The starting design was an antibody Fv that sat against a helix and neighbouring loops of an endonuclease from an unclassified Breznakia.

Target sequence, possibly one domain of the protein: MYYIYMIRCSDDSIYTGITNDIDKRMKEHYYKLKQAAKYTKTRDVVSLDALWTAENRSLASKLEYYLKKLSKQEKEVLIKDPLQLPCEEYEYQKDITLEKCLKKEA

Starting design: VH: QVQLQESGPGLVKPSETLSLTCTVSGGSLKKAFWSWIRQPPGKGLEWIGYIFSSGFILYNPSLRSRVTISVDTSKNQFSLKLSSVTAADTAVYYCAREEHYKGSNSNLLGIWGQGTMVTVSS VL: DIQMTQSPSSLSASVGDRVTITCQASQDIEDVLNWYQQKPGKAPKLLIYDATNLHTGVPSRFSGSGSGTDFTFTISSLQPEDIATYYCQQDYDIPPTFGLGTKVDIK

A model of the two together, with the target as the first chain:
Amino acid sequence: MYYIYMIRCSDDSIYTGITNDIDKRMKEHYYKLKQAAKYTKTRDVVSLDALWTAENRSLASKLEYYLKKLSKQEKEVLIKDPLQLPCEEYEYQKDITLEKCLKKEA
Amino acid sequence: QVQLQESGPGLVKPSETLSLTCTVSGGSLKKAFWSWIRQPPGKGLEWIGYIFSSGFILYNPSLRSRVTISVDTSKNQFSLKLSSVTAADTAVYYCAREEHYKGSNSNLLGIWGQGTMVTVSS
Amino acid sequence: DIQMTQSPSSLSASVGDRVTITCQASQDIEDVLNWYQQKPGKAPKLLIYDATNLHTGVPSRFSGSGSGTDFTFTISSLQPEDIATYYCQQDYDIPPTFGLGTKVDIK
Repeated sequence: MYYIYMIRCSDDSIYTGITNDIDKRMKEHYYKLKQAAKYTKTRDVVSLDALWTAENRSLASKLEYYLKKLSKQEKEVLIKDPLQLPCEEYEYQKDITLEKCLKKEA
Repeated sequence: QVQLQESGPGLVKPSETLSLTCTVSGGSLKKAFWSWIRQPPGKGLEWIGYIFSSGFILYNPSLRSRVTISVDTSKNQFSLKLSSVTAADTAVYYCAREEHYKGSNSNLLGIWGQGTMVTVSS
Repeated sequence: DIQMTQSPSSLSASVGDRVTITCQASQDIEDVLNWYQQKPGKAPKLLIYDATNLHTGVPSRFSGSGSGTDFTFTISSLQPEDIATYYCQQDYDIPPTFGLGTKVDIK
């Protein structure tokens, strides 16, 4: 199972990524661990604004690519209504928050 | 059993639009990724784009400015348009259905059409 | 884009020989690599998915191995019907990309 996520940074930017371990990946970004992305090493992570699951890496990479091509405004629209994503291969995860990811033991 | 068949003009003039249709029989367009792939004569394969039946579409960045993929659910067909063609667009064009097994990491091009040759020439 | 480098570009072997084809990715793609067979005038046919798994109905003489960047496709005992071009393909990132192919002939 793979996660596709959009995180909000302190400069109000949105960073898109994929992972097979959302709890670990959120900790890497938030605490700026060695494995964190270059983008999030220089910006504080404020929230997990959207999260979807997909069955495999191939499906996850498709949604990541799609999301990375969206403008900031289009990403904001999708965050407000995540179910408008036009592909049922992706399941929206509304109850997983950054706070919950940071509390879980990896 | 699902079968795919490409159709369209075999000859297209330079600068015009190449237009192909893939007709799906023995199954529905719903809930699958549908692909266009091409192969220039004697050369390798190039992915053109995917469409999911609900309109989720991805294009190869190398072709994005010239390519449109669409679906017509009433005819159980999906289509490719490639604008401003040149001799470099001469190829066999395939449509294919993407599949995946539970637990697989990749998606599979497991069902292909027969292919149709398109020649770009004056 | 992820580049897929196949070796060799062509080979000739006798019936019964072991044939090995390699594929190298320009970055780590885990096991998200497929192998296709294409006979002249025909569409490609999926043989192996996720580097090592035989697709349904594929003879056991075909196998695959590897992960990360280096992958191997093997025909344990070459048969006359195996004359084809073989392609590796990554499905790790968009766009999915293919190797340039390996043409296998009998001689």

Numbering is sequential along each chain. Antibody residues carry the label VH or VL, and unlabelled residues belong to the target. Every structure and every change in binding was a prediction, not a measurement.

VH Phe33, VH Tyr50 and VH Glu98 gathered around Lys62 on the target helix. CDR-H2 reached across to the loop running from Pro86 to Tyr90, CDR-H3 met Glu55, Asn56 and Ser58, and CDR-L3 lay along the helix from Arg57 to Tyr65.

## Trial 1: VH E98Q

VH Glu98, which formed a salt bridge with Lys62, was changed to glutamine. Predicted binding was far weaker than for the starting design. The mutant could not be placed reliably on the target, so its contacts were unknown, but removing the countercharge to Lys62 was the likely cause.

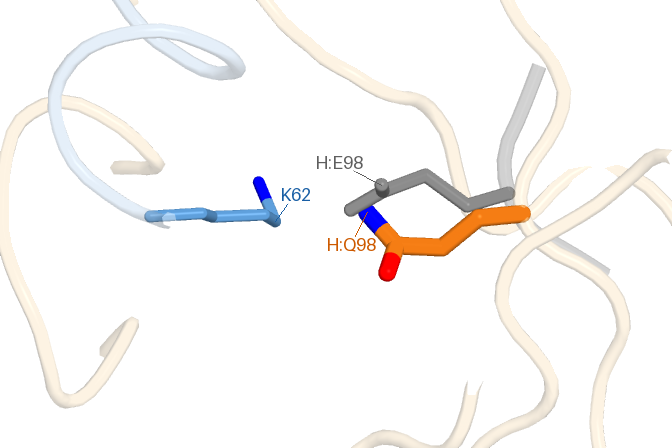
VH E98Q beside Lys62, with the old side chain in gray, the new one in orange and the target in blue. These views use one predicted model apiece and draw its polar contacts as dashes; the text follows the consensus of the predictions, so the two can differ.

## Trial 2: VH F56M

Methionine replaced VH Phe56, whose ring lay against Lys62, Leu63, Tyr66, Pro86, Cys87 and Tyr90. The mutation was predicted to strengthen binding, and this became the best design so far. VH Met56 kept all but the Lys62 contact and formed a main-chain hydrogen bond with Pro86, while VH Ser54 gained bonds to Cys87 and Glu88. A flexible side chain may have let CDR-H2 settle closer to the target loop.

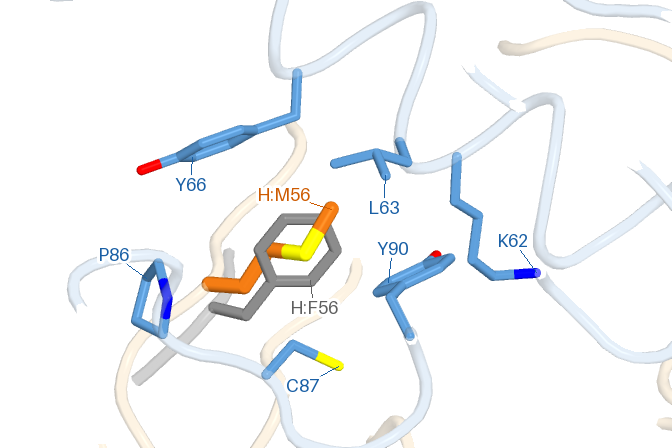
VH F56M among Lys62, Leu63, Tyr66, Pro86, Cys87 and Tyr90.

## Trial 3: VH S54L and VL D91N

Leucine replaced VH Ser54, which hydrogen-bonded to Glu88 and the backbone of Pro86 and Cys87, and asparagine replaced VL Asp91, which bonded to Ser58. The result was expected to be a weaker binder than the best design so far. VL Asn91 bonded to Ser58 through its backbone, but VH Leu54 made no lasting contact and VH Met56 lost Pro86. The missing serine bonds were a plausible cause, although the two effects were not separated.

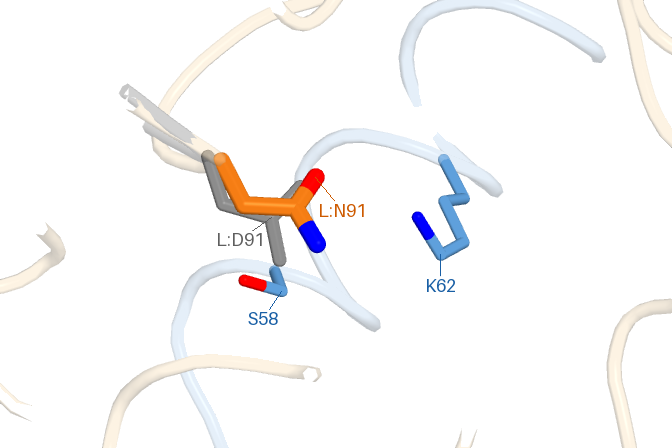
VL D91N near Ser58 and Lys62.

## Trial 4: VH Y50W

VH Tyr50, which rested against Lys62, was enlarged to tryptophan. This was predicted to weaken binding. The new ring still met Lys62, and VL Ile94 gained a contact with Ser61, so the contacts did not explain the loss.

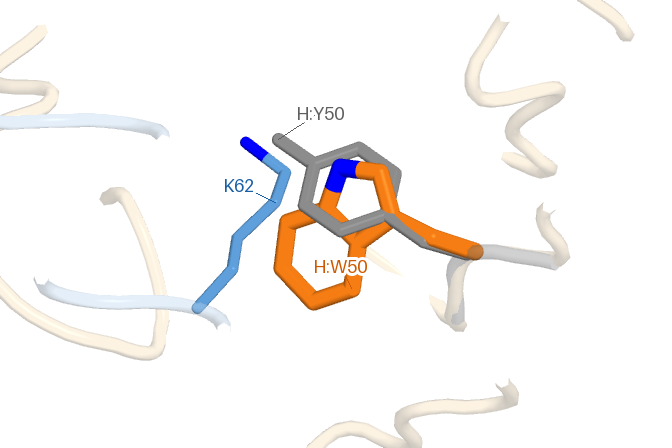
VH Y50W next to Lys62.

## Trial 5: VH Y50H

The same tyrosine beside Lys62 was next exchanged for histidine. Predicted binding was much weaker. Histidine kept that contact, but VH Ser54 lost its bonds to Cys87 and Glu88, and VH Met56 its bond to Pro86. Since larger and smaller rings both fared worse, tyrosine probably fitted this space particularly well.

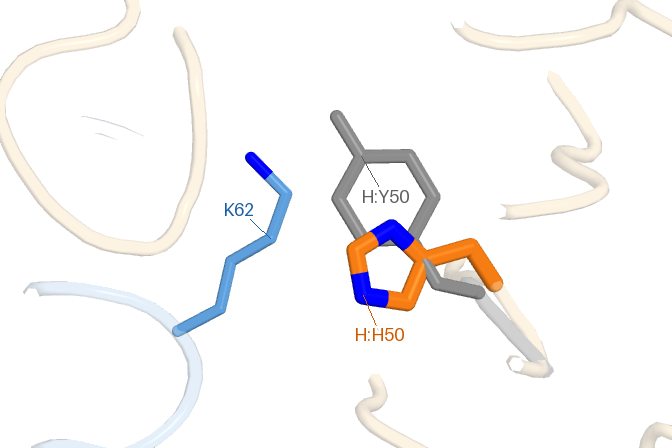
VH Y50H next to Lys62.

## Trial 6: VL D93A and VL I94V

VL Asp93, salt-bridged to Arg57, became alanine, and VL Ile94, which touched Lys62 and Tyr65, became valine. Predicted binding was essentially unchanged, and the pair was not kept. Alanine only grazed Ser61, whereas valine preserved the isoleucine's contacts. The salt bridge seemed dispensable, unless valine made up for its loss.

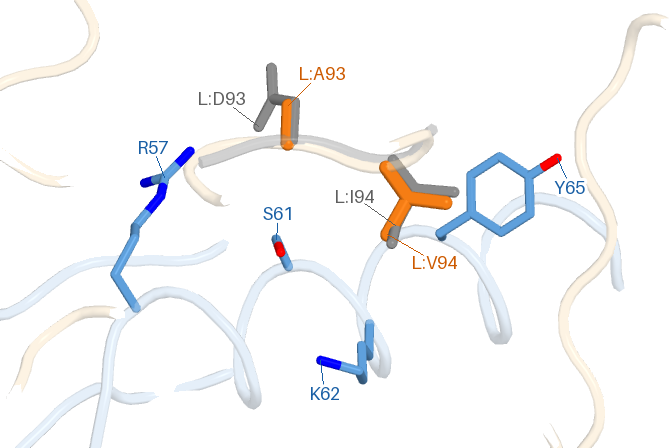
VL D93A and VL I94V with Arg57, Ser61, Lys62 and Tyr65.

## Trial 7: VH L58A and VL I94L

VH Leu58 and VL Ile94, both in contact with Lys62 and Tyr65, became alanine and leucine respectively. Together they were predicted to weaken binding. VL Leu94 added Ser61 to its contacts, but VH Ala58 reached only Tyr65, and VH Ser54 lost its bonds to Cys87 and Glu88. Reduced hydrophobic bulk at VH position 58 may have been responsible, though either mutation could have contributed.

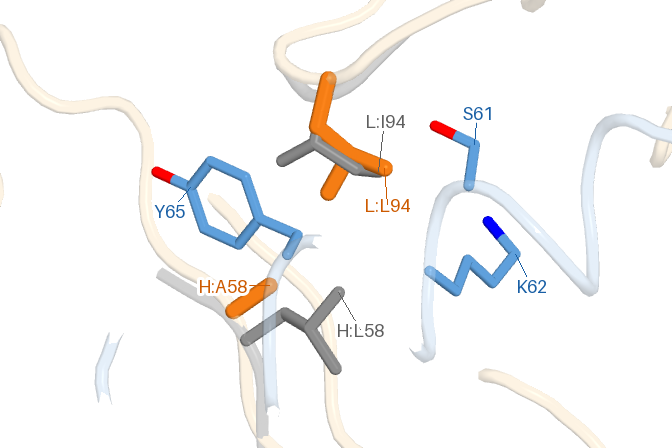
VH L58A and VL I94L with Ser61, Lys62 and Tyr65.

## Trial 8: VH L58Q

VH Leu58, lying against Lys62 and Tyr65, was then changed on its own to glutamine. The mutant was expected to be a far weaker binder. Glutamine touched Tyr65 and Tyr66 but left Lys62, and neighbouring CDR-H2 residues lost hydrogen bonds to Tyr65, Pro86 and Glu88. A polar amide was probably ill suited to a patch formed by aromatic rings and the hydrocarbon stem of a lysine.

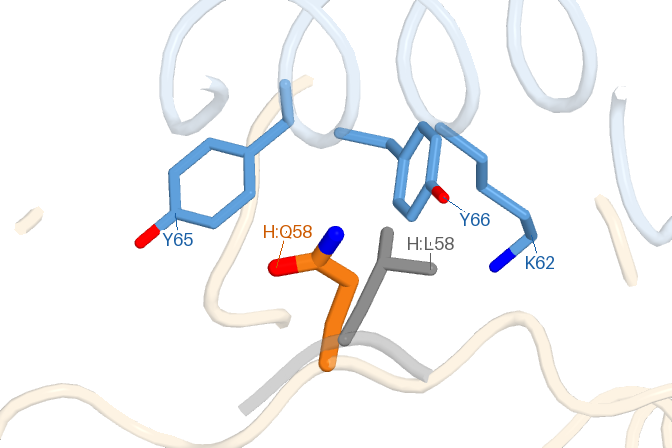
VH L58Q beside Lys62, Tyr65 and Tyr66.

## Trial 9: VH S54D

Aspartate replaced VH Ser54, the hydrogen-bond partner of Pro86, Cys87 and Glu88. Predicted binding was weaker. Like leucine before it, aspartate found no stable contact. It cannot ordinarily donate a hydrogen bond as serine's hydroxyl does, and its charge may also have been repelled by Glu88.

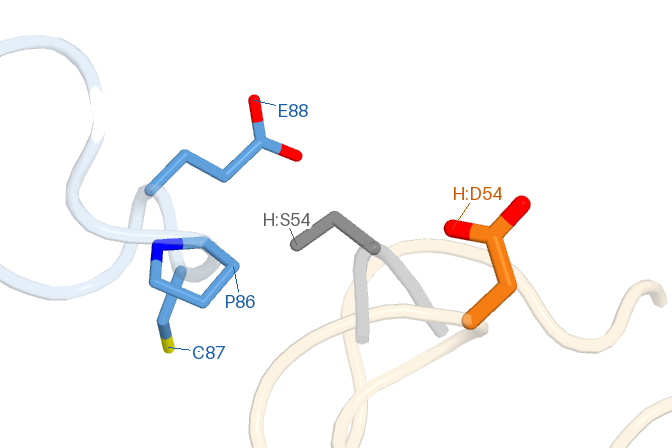
VH S54D near Pro86, Cys87 and Glu88.

## Trial 10: VL Y92F

Phenylalanine replaced VL Tyr92, whose side chain leaned on and hydrogen-bonded to Arg57 while its backbone bonded to Arg57 and Ser61. Predicted binding hardly moved, and tyrosine stayed. Only the side-chain hydrogen bond disappeared, suggesting that the hydroxyl added little.

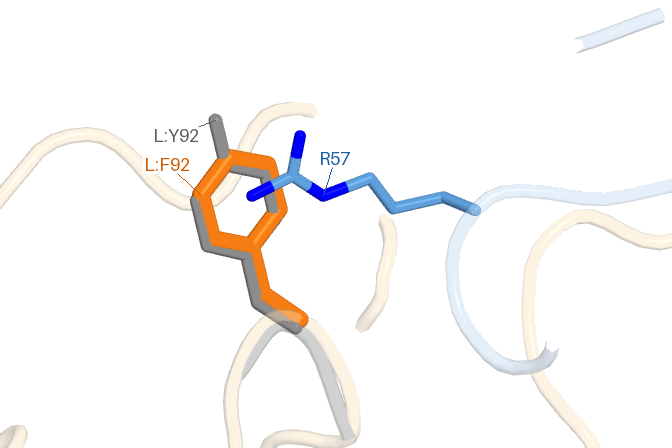
VL Y92F against Arg57.

## Trial 11: VH N105V

VH Asn105, which made main-chain hydrogen bonds with Arg57 and Ser58, was mutated to valine. The change was predicted to weaken binding. Of these bonds only the one to Ser58 survived; VL Val32 also lost contact with Arg57, and VH Ser54 its bond to Glu88. Valine branches close to the backbone and may have disfavored a loop shape that asparagine allowed.

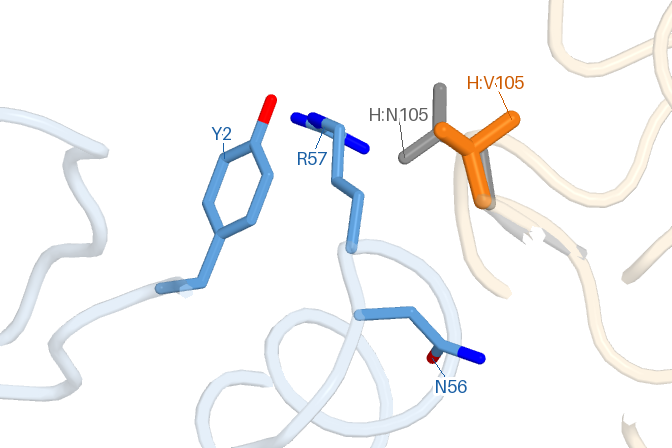
VH N105V with Tyr2, Asn56 and Arg57.

## Trial 12: VH F52Y

VH Phe52, which lay against Cys87 and Glu89, became tyrosine. Expected to be a stronger binder, this variant took over as the best design so far. The ring kept its contacts and added Glu88, and the residue now hydrogen-bonded to both Glu88 and Glu89. The hydroxyl apparently gave the acidic loop a donor at no cost in packing.

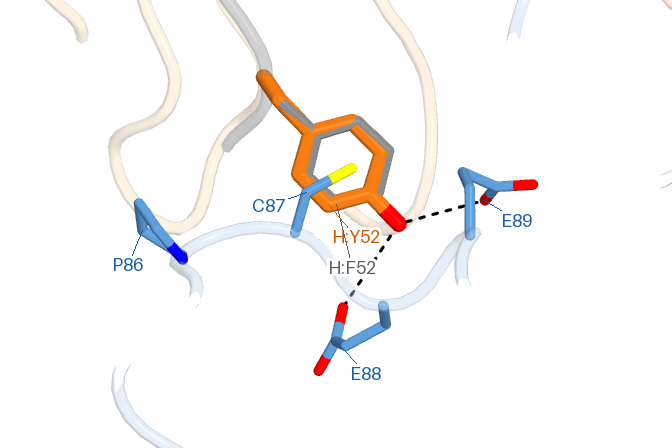
VH F52Y beside Pro86, Cys87, Glu88 and Glu89.

## Trial 13: VH H100K

Lysine replaced VH His100, which touched and hydrogen-bonded to Glu55 and Asn56. Predicted binding was about the same, so histidine was retained. Lysine formed salt bridges with Glu55 and Glu89 but gave up Asn56. That loss, along with the cost of stripping water from charged groups, may have cancelled the gain.

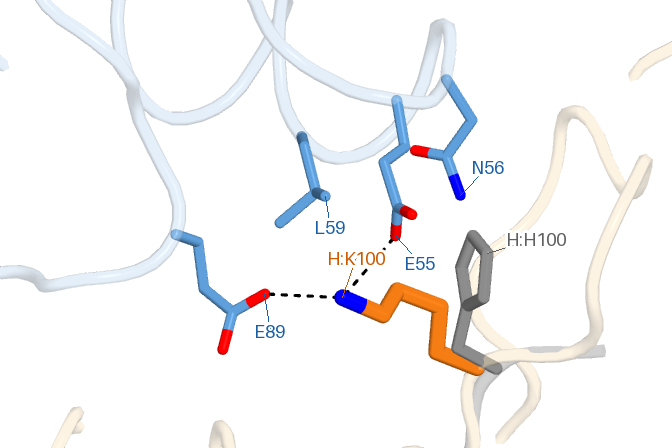
VH H100K with Glu55, Asn56, Leu59 and Glu89.

## Trial 14: VH L109F

VH Leu109, which had no persistent contact with the target, became phenylalanine. The mutation was predicted to leave binding much as it was and was not adopted. Phenylalanine did not engage the target either, presumably because the position lay too far away.

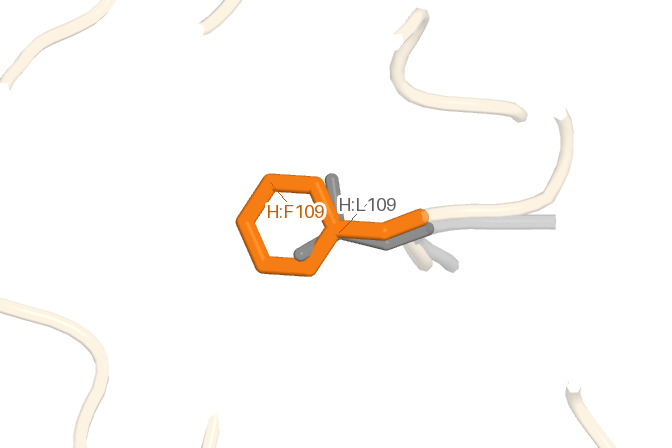
VH L109F, with no target residue near enough to be drawn.

## Trial 15: VH Y101H and VL D91A

VH Tyr101, without a steady partner on the target, became histidine, and VL Asp91, hydrogen-bonded to Ser58, became alanine. Predicted binding was stronger, and both mutations entered the best design so far. VH His101 made no regular contact, while VL Ala91 bonded to Ser58 through its backbone. VH Asn105 and VH Asn107 gained bonds to Arg57 and Ser58 respectively, though VH Ser104 lost one to Asn56. CDR-H3 may have seated better, but neither mutation could be credited alone.

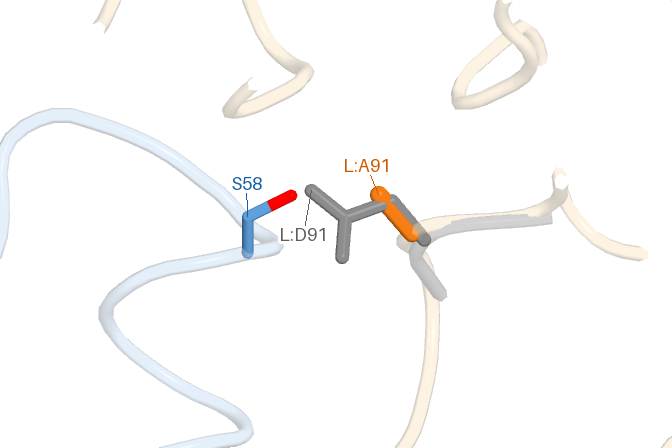
VL D91A beside Ser58.

## Trial 16: VH Y52N

Asparagine replaced VH Tyr52, which covered Cys87, Glu88 and Glu89 and hydrogen-bonded to Glu89. This was predicted to weaken binding greatly. The bond to Glu89 remained, but the ring's packing vanished, and VH Ser54 and VH Met56 lost bonds to Cys87 and Pro86 respectively. A donor apparently could not substitute for the aromatic surface.

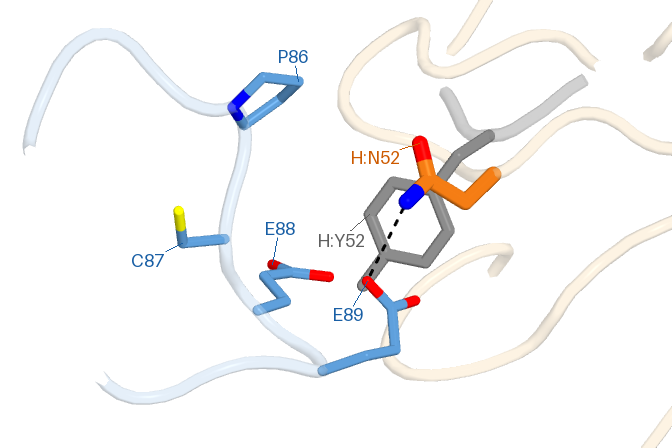
VH Y52N near Pro86, Cys87, Glu88 and Glu89.

## The final design and the target's preferences

The best design overall came from trial 15 and carried VH F52Y, VH F56M, VH Y101H and VL D91A. It was expected to be a far stronger binder than the starting design, and its interface was modelled with confidence.

Final design: VH: QVQLQESGPGLVKPSETLSLTCTVSGGSLKKAFWSWIRQPPGKGLEWIGYIYSSGMILYNPSLRSRVTISVDTSKNQFSLKLSSVTAADTAVYYCAREEHHKGSNSNLLGIWGQGTMVTVSS VL: DIQMTQSPSSLSASVGDRVTITCQASQDIEDVLNWYQQKPGKAPKLLIYDATNLHTGVPSRFSGSGSGTDFTFTISSLQPEDIATYYCQQAYDIPPTFGLGTKVDIK

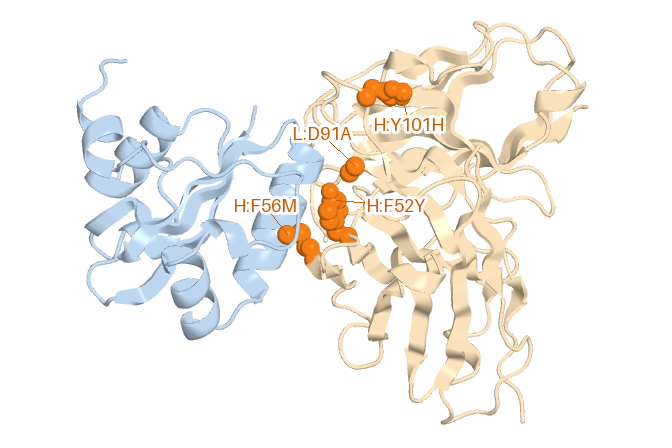
The final complex, with the target in pale blue, the antibody in pale orange and the side chains that differ from the start as orange spheres.

The predictions favored a binder that held both the helix around Lys62 and the loop from Pro86 to Tyr90. At the helix, they favored a negative charge at VH 98, tyrosine at VH 50 and a hydrophobic leucine at VH 58, with asparagine at VH 105 supporting backbone bonds to Arg57 and Ser58. At the loop, they favored a hydroxyl-bearing aromatic ring at VH 52, a small hydrogen-bond donor at VH 54 and a flexible, nonpolar methionine at VH 56. Histidine at VH 101 and alanine at VL 91 were supported only as a pair.

New salt bridges from VH 100 or extra bulk at VH 109 brought no clear predicted gain, and the VL Tyr92 hydroxyl and VL Asp93 salt bridge appeared expendable. The changes to avoid, by these predictions, were neutralizing VH Glu98, resizing the ring at VH 50, making VH 58 polar, placing leucine or aspartate at VH 54 or valine at VH 105, and removing the ring at VH 52.